The target was a DUF4031 domain-containing protein from Actinomycetes, of which the sequence studied may represent a single domain. The binding site spanned strands, helices and loops, and combined exposed aromatic and aliphatic side chains with charged residues of both signs.

Target sequence: MIYVDPPEWPGHGRLWSHLISDESFEELHAFAERVGIPRQAFERDHYDVIADRYPSVIEAGAQPVSTRRIVELLQQSGLRRRKGS

Starting sequence of the 88-residue minibinder: MTILEIARELYNGSDDSQAALFEEIKKQFPGILPASAEPEMVPYMSADILKHLLSQPEGKKAIEEIEDPELREKFRAYAESFEDYYNQ

The two are predicted to dock like this:
Amino acid sequence: MIYVDPPEWPGHGRLWSHLISDESFEELHAFAERVGIPRQAFERDHYDVIADRYPSVIEAGAQPVSTRRIVELLQQSGLRRRKGS
Amino acid sequence: MTILEIARELYNGSDDSQAALFEEIKKQFPGILPASAEPEMVPYMSADILKHLLSQPEGKKAIEEIEDPELREKFRAYAESFEDYYNQ
Repeated sequence: MIYVDPPEWPGHGRLWSHLISDESFEELHAFAERVGIPRQAFERDHYDVIADRYPSVIEAGAQPVSTRRIVELLQQSGLRRRKGS
Repeated sequence: MTILEIARELYNGSDDSQAALFEEIKKQFPGILPASAEPEMVPYMSADILKHLLSQPEGKKAIEEIEDPELREKFRAYAESFEDYYNQ
């Protein structure tokens, strides 16, 4: 399943959200391609989604969740390796 | 801590060491973290925070003092927004 948090993270005069998969990077990349999120927005385990595109990813089926839940999902899925463990 | 020391830790530090930066970042750079941010989020959002930090005028200036040209170019790329990718 694909998840996204609200666009609350500031950067470069914009607001950003984070798009993840709890299953695989393949699912995440395929979703991002379908909705037109550029591949360059991918950072390790998520896509950075500019606030303007947030409604589009919701419409395409991303589940809106809190940033805390994004962190929990990344921890539970094992897609992100813990640094220094 | 200097802005470069914080940036290097966000780039290549451990999860625990990055989480420990939370208070220093809030103290030195108010406004680069959202109000909802928590220390345990920092390792998961470290690249986002790094990009925002380096995009500040102080960050851009500090990048030019980096001796290692590969790291300097990497940090320059982080300081240049990926917003151009969305303006296509």

All structures were predicted, and every change in binding was a computational model's judgement of those interfaces rather than a measurement. Each mutant was made from the best design so far, termed the baseline, and compared with it. At the outset, the binder's third helix lay across target Trp9, His18 and Val71, while its sixth helix met target Trp16.

The first mutant carried valine in place of Ile49 and alanine in place of Tyr78, and computed binding stayed about level. Binder Ile49 had rested against target Trp9, which the shorter valine only grazed. Binder Tyr78 had made just marginal contact with target His12 and Glu43, so alanine had little to forfeit. Neither mutation was kept.

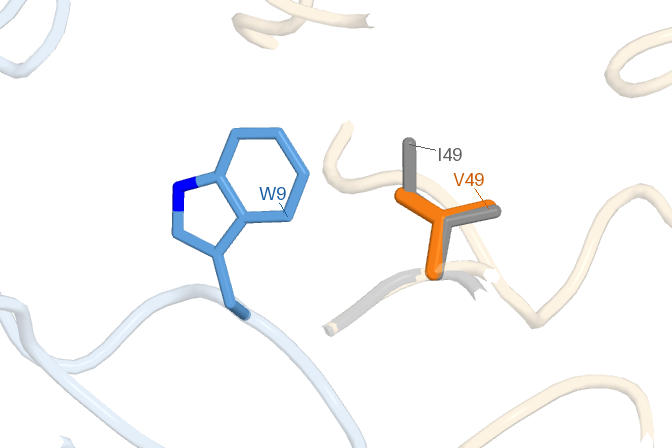
Valine in place of binder Ile49 beside target Trp9, with the old side chain in gray, the new one in orange and target residues in blue. Dashes in these pictures mark polar contacts in a single prediction; the text follows the consensus of the predictions, so the two can differ.

With alanine in place of Ile49 and tryptophan in place of Tyr78, the design ranked lower. Alanine made no lasting contact with target Trp9, while tryptophan remained as peripheral as the tyrosine. Binder Asp15 also lost its hold on target Arg80 and Lys83. Removing the hydrophobic contact with Trp9 was a plausible cause, though not an isolated one, and the baseline stood.

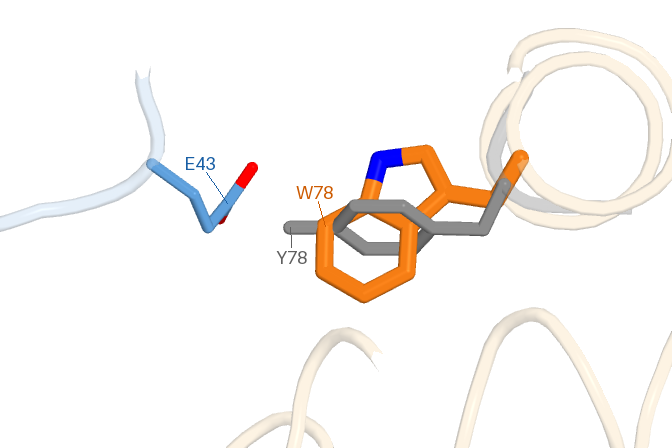
Tryptophan in place of binder Tyr78, with target Glu43.

Threonine in place of Leu10, combined with leucine in place of Glu38, gave a predicted loss. Binder position 10 had no stable target contact in either form. Binder Glu38, however, had formed a salt bridge with target Arg68, which uncharged leucine could not replace, and binder Asp15 again lost bonds to target Arg80 and Lys83. The weaker polar pairing may have been responsible, and both mutations were dropped.

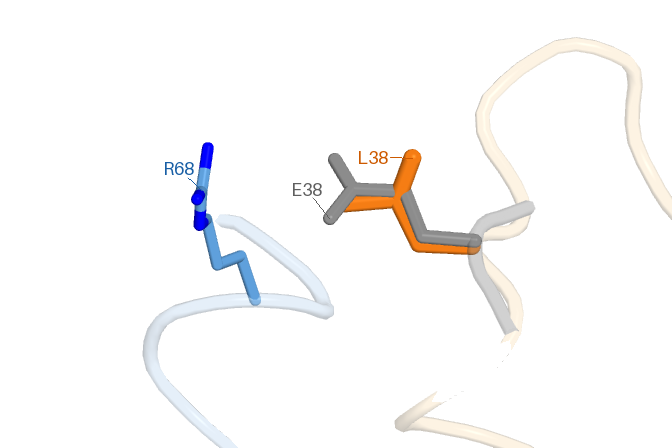
Leucine in place of binder Glu38, with target Arg68.

Phenylalanine in place of Met45, tested alone, produced a predicted gain. The binder's methionine had lain against target Trp9 and His18; the ring kept those contacts and extended to target His46, Thr67 and Val71. Fuller occupation of this partly aromatic pocket probably outweighed the loss of a hydrogen bond between binder Asp48 and target His18. This mutant became the baseline.

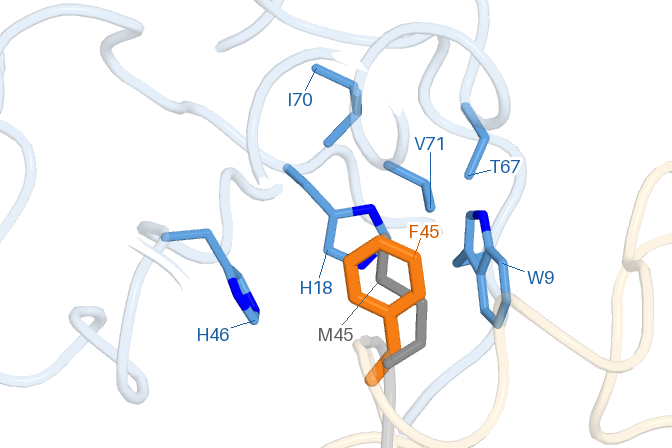
Phenylalanine in place of binder Met45, among target Trp9, His18, His46, Thr67, Ile70 and Val71.

A mutant with phenylalanine in place of Gly31 and arginine in place of Pro34 was a poorer predicted binder. The new ring settled against target Glu8, Trp9 and Pro10, but arginine gave up the proline's packing on Glu8 and Trp9, and binder Ser36 lost its hydrogen bond to Glu8. Replacing both a glycine and a proline may have disturbed the shape of this binder loop. The pair was discarded.

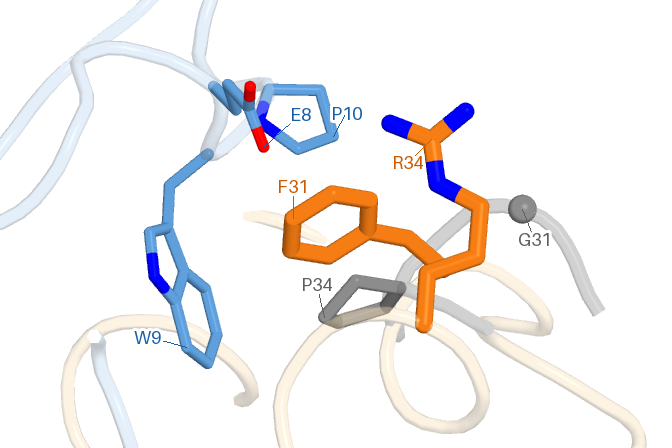
Arginine in place of binder Pro34 and phenylalanine in place of Gly31, near target Glu8, Trp9 and Pro10, with the old binder laid onto the new pose.

Glutamine in place of Phe82 and leucine in place of Tyr86 left the ranking essentially unchanged. Glutamine preserved the contacts with target His12 and Trp16. Binder Tyr86 had covered a broad patch including target Trp16, Pro38, Ile50 and Arg53 and hydrogen-bonded to the backbone of target Asp48, whereas leucine sat against target His12, Arg14 and Trp16. Binder Tyr85 took over the hydrogen bond and also packed on Trp16, which may have compensated. The baseline was retained.

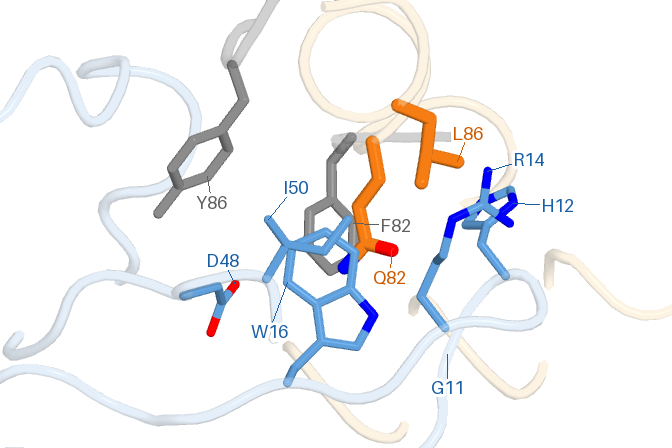
Leucine in place of binder Tyr86 and glutamine in place of Phe82, near target His12, Arg14, Trp16, Asp48 and Ile50, with the old binder laid onto the new pose.

Phenylalanine in place of Met41 brought no appreciable predicted change. Like the methionine, it lay against target Trp9, Thr67 and Arg68, and it also reached target Val71. Either large hydrophobic side chain apparently served this surface, and methionine stayed.

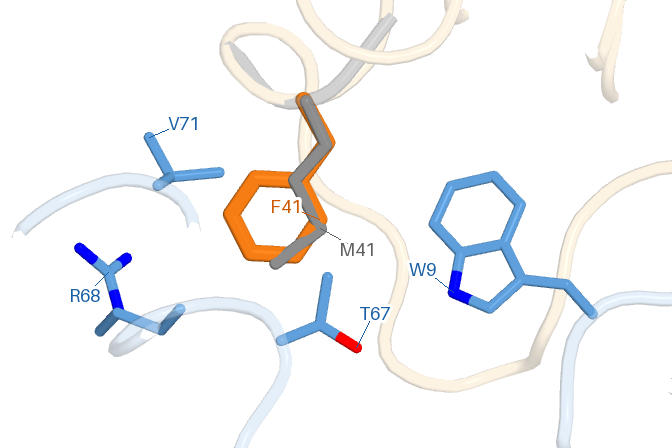
Phenylalanine in place of binder Met41, with target Trp9, Thr67, Arg68 and Val71.

When lysine was put in place of Glu80 and tyrosine in place of Phe82, computed binding held steady. Binder Glu80 had only brushed target His12, and lysine found no regular partner. Tyrosine met target His12 and Trp16 just as phenylalanine had, its hydroxyl adding no evident interaction. Neither was adopted.

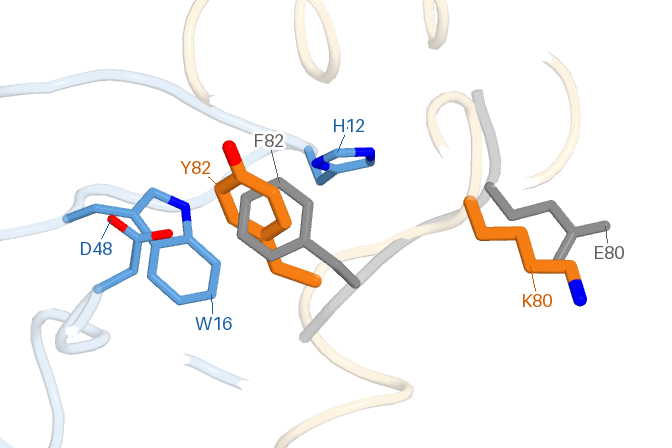
Tyrosine in place of binder Phe82 and lysine in place of Glu80, near target His12, Trp16 and Asp48.

Glutamate in place of Asp16, together with asparagine in place of His52, made the design more likely to bind, by the model. Binder position 16 lost its salt bridge with target Arg82. Asparagine kept the histidine's hydrogen bond to the backbone of target Pro10 and its contact with target Gly11, but no longer packed on the proline. Binder Ala37 gained contact with target Trp9. These changes did not readily explain the improvement, and both mutations passed into the baseline.

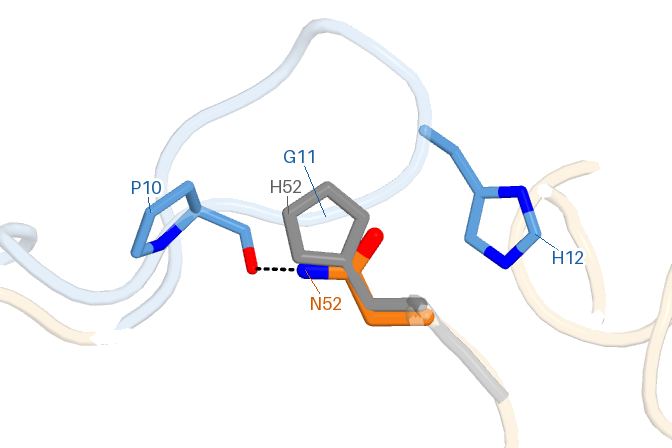
Asparagine in place of binder His52, with target Pro10, Gly11 and His12.

The mutant bearing leucine in place of Ala47 and asparagine in place of Asp84 ranked alongside the baseline. Leucine extended the alanine's contact with target Glu43 to target Arg44, and asparagine came just within reach of target Gln40. Extra hydrophobic bulk against charged residues presumably offered little, and the mutations were set aside.

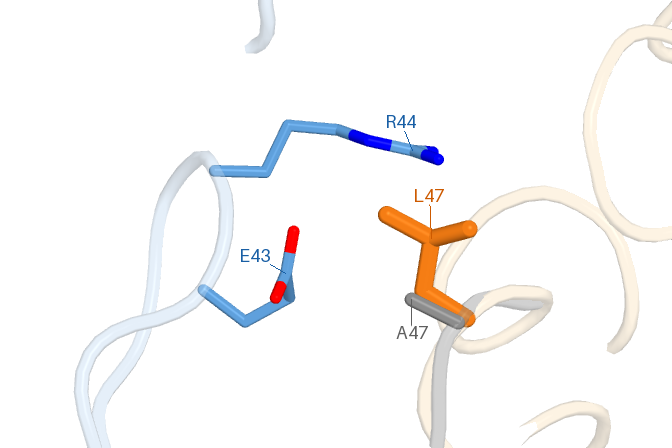
Leucine in place of binder Ala47, with target Glu43 and Arg44.

With aspartate in place of Phe45 and leucine in place of Tyr85, computed binding went down sharply. Aspartate still touched target Trp9 and hydrogen-bonded to target His18, but it relinquished target His46, Thr67 and Val71 and brought a negative charge close to target Asp48. Leucine exchanged contact with target Pro38 for target Trp16. Charge repulsion in an underfilled pocket seemed the likelier explanation, and the mutant was rejected.

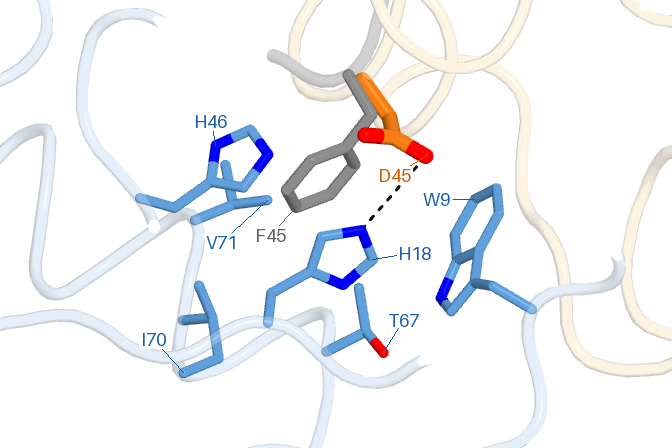
Aspartate in place of binder Phe45, among target Trp9, His18, His46, Thr67, Ile70 and Val71.

Alanine in place of Phe45 and glutamine in place of Glu83 gave a large predicted loss. Of the ring's former partners, alanine reached only target Trp9, while binder position 83 merely traded a glancing contact with target His12 for one with target Trp16. Since alanine introduced no charge, the result suggested that emptying the pocket was costly in itself. The baseline kept Phe45 and Glu83.

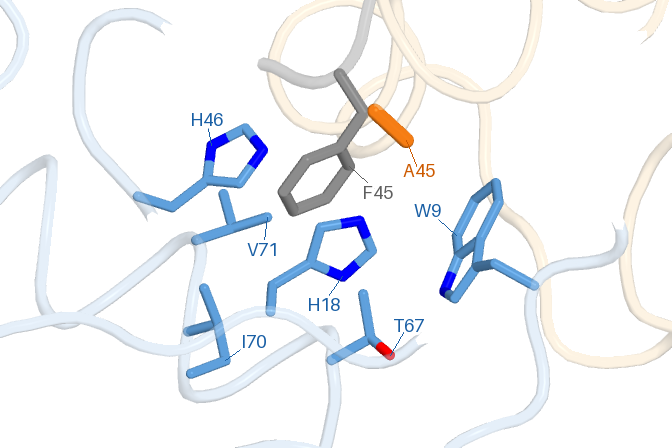
Alanine in place of binder Phe45, among target Trp9, His18, His46, Thr67, Ile70 and Val71.

Glutamine in place of Ser14 and tryptophan in place of Tyr44 yielded a comparable predicted binder. Glutamine lost the serine's contact with target Ser85. Tryptophan occupied the tyrosine's patch of target Val71, Leu74, Gln75 and Arg80, lacking the hydrogen bond to Gln75 but making a backbone hydrogen bond to Arg80. The bond to Gln75 thus appeared dispensable here. Neither mutation was carried forward.

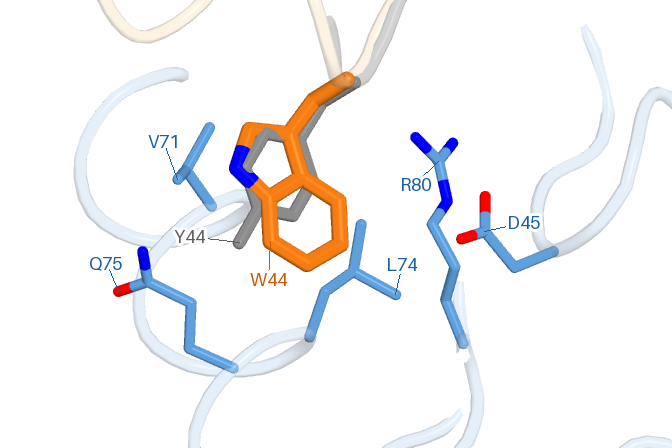
Tryptophan in place of binder Tyr44, with target Val71, Leu74, Gln75 and Arg80.

Glutamine in place of Glu65 made no real difference to computed binding. Neither side chain engaged the target from this position in the binder's fourth helix. Binder Ala37 lost contact with target Trp9 without evident cost, and the baseline remained.

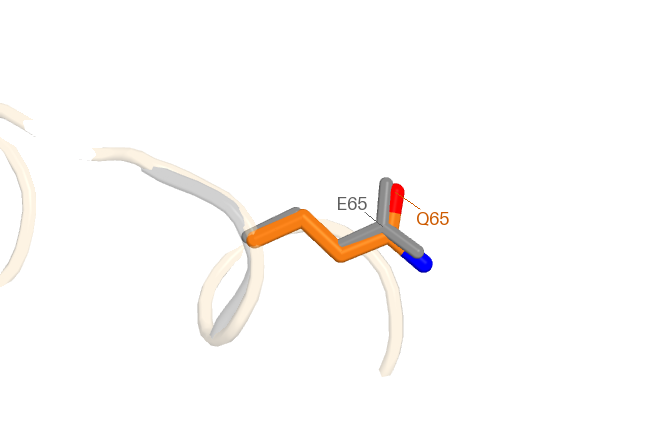
Glutamine in place of binder Glu65, with no target residue near enough to be drawn.

With phenylalanine in place of Tyr44 and methionine in place of Phe45, computed binding went up. Phenylalanine retained the packing on target Val71, Leu74, Gln75 and Arg80 without the hydrogen bond to Gln75, and the restored methionine touched only target Trp9 and His18. Elsewhere, binder Tyr11 met target Lys83, while binder Gly13 and Asp15 formed a backbone hydrogen bond and a salt bridge, respectively, with target Arg82. Because phenylalanine had earlier outranked methionine at position 45, the best choice there may have depended on its neighbours. Both mutations entered the baseline.

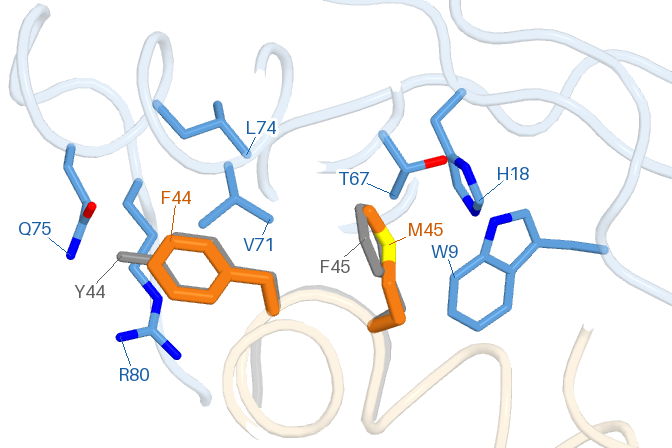
Phenylalanine in place of binder Tyr44 and methionine in place of Phe45, with target Trp9, His18, Val71, Leu74, Gln75 and Arg80.

Proline in place of Ile32, paired with valine in place of Ala47, left the design much less likely to bind, by the model. The direct contacts hardly changed: binder position 32 still skimmed target Pro10, and position 47 still lay on target Glu43. Hydrogen bonds were lost from binder Gly13 to target Arg82 and from binder Asp48 to target His46. Proline may have constrained its loop, or β-branched valine may have suited the helix poorly, but the contacts did not settle this. Neither was kept.

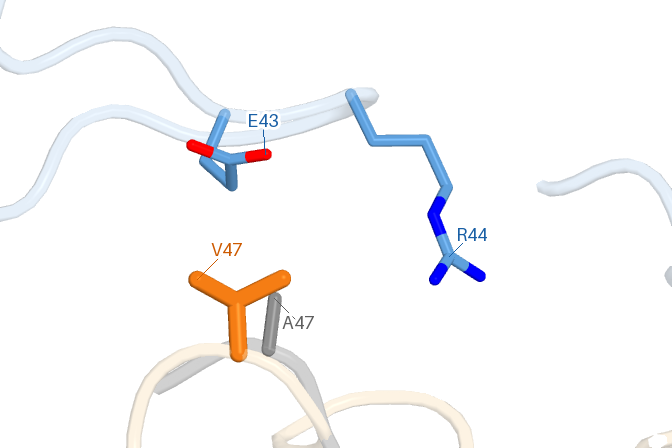
Valine in place of binder Ala47, with target Glu43 and Arg44.

A mutant with tyrosine in place of Phe44 and tryptophan in place of Phe82 ranked far lower. Tyrosine recovered the hydrogen bond to target Gln75, and tryptophan kept the contacts with target His12 and Trp16. However, binder Tyr11, Gly13 and Asp15 lost interactions with target Lys83, Arg82 and Arg80, respectively. Weaker engagement of that basic loop may have contributed, though neither mutation could be singled out. The baseline stood.

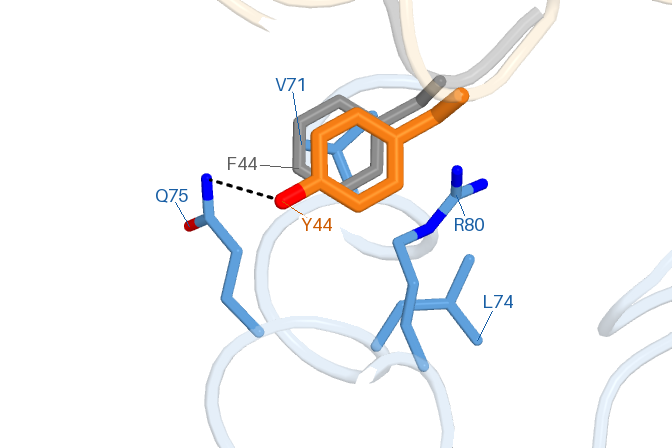
Tyrosine in place of binder Phe44, with target Val71, Leu74, Gln75 and Arg80.

Arginine in place of Pro34 and leucine in place of Ile49 resulted in a steep predicted loss. Here arginine kept the packing on target Glu8 and Trp9, adding a salt bridge to Glu8 and a hydrogen bond to target Thr67. Leucine, although the same size as isoleucine, lost contact with Trp9, and the bonds from binder Gly13 and Asp15 to target Arg82 disappeared. The new polar contacts evidently did not offset these losses or the removal of the rigid proline, and the mutant was discarded.

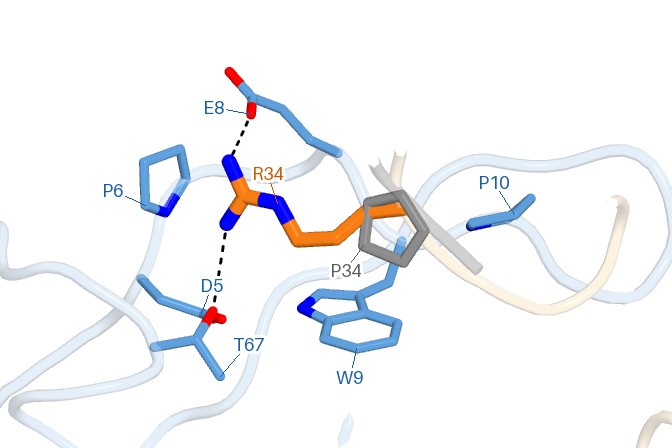
Arginine in place of binder Pro34, with target Glu8, Trp9, Pro10 and Thr67.

Tryptophan in place of Phe44 and glutamate in place of Ala79 made a much poorer predicted binder. The indole kept target Val71 and Leu74 but left Gln75 and Arg80, turning towards target His18, His46 and Ile70 and hydrogen-bonding to target Asp45. Binder Pro43 lost its backbone hydrogen bond to Arg80, and binder Asp48 its bond to His18. Glutamate lost the alanine's faint contact with target His12. Tryptophan had been tolerated beside binder Phe45, so its different seating beside Met45 may have been at fault, although the glutamate could not be excluded. Neither mutation was retained.

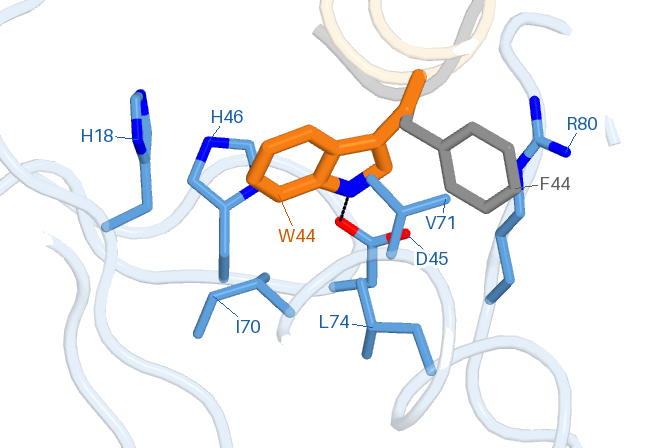
Tryptophan in place of binder Phe44, with target His18, Asp45, His46, Ile70, Val71, Leu74 and Arg80.

The best design overall therefore carried glutamate in place of Asp16, phenylalanine in place of Tyr44 and asparagine in place of His52, with position 45 returned to methionine. It ranked far higher than the starting design, and its interface was predicted with confidence.

Final sequence: MTILEIARELYNGSDESQAALFEEIKKQFPGILPASAEPEMVPFMSADILKNLLSQPEGKKAIEEIEDPELREKFRAYAESFEDYYNQ

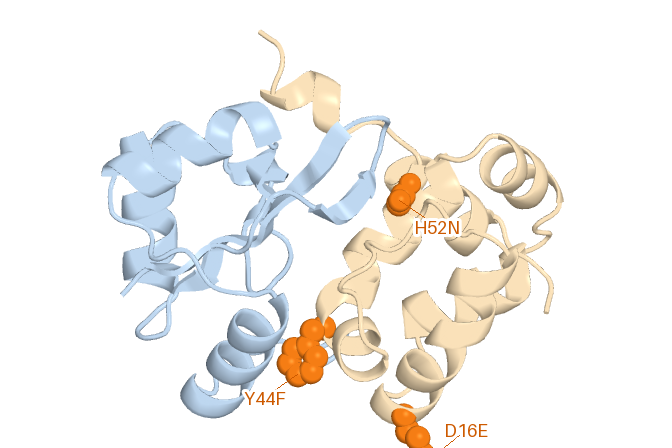
The final complex, with the target in pale blue, the binder in pale orange and the side chains that differ from the start as orange spheres.

Taken together, the predictions favoured a hydrophobic face on the binder's third helix. This comprised phenylalanine at position 44 against target Val71 and Leu74, methionine or phenylalanine at positions 41 and 45 around target Trp9 and His18, and isoleucine, or at least valine, at position 49 beside Trp9. Around that face, the preferred binder had Pro34 on target Glu8 and Trp9, Asn52 bonded to the backbone of target Pro10, and acidic Glu38 and Asp15 paired with target Arg68 and with Arg80 and Arg82, respectively. Aromatic residues at binder positions 82, 85 and 86 covered the region around target Trp16 and Pro38, which tolerated some substitution.

The model most clearly disfavoured designs with a tiny or acidic residue at binder position 45, with no contact between position 49 and target Trp9, or with arginine at position 34. It also gave reason for caution over leucine at binder position 38, proline at 32, valine at 47, and tryptophan at 82 or at 44 beside Met45. All of these were tested with a second mutation, so the case against each remained an inference.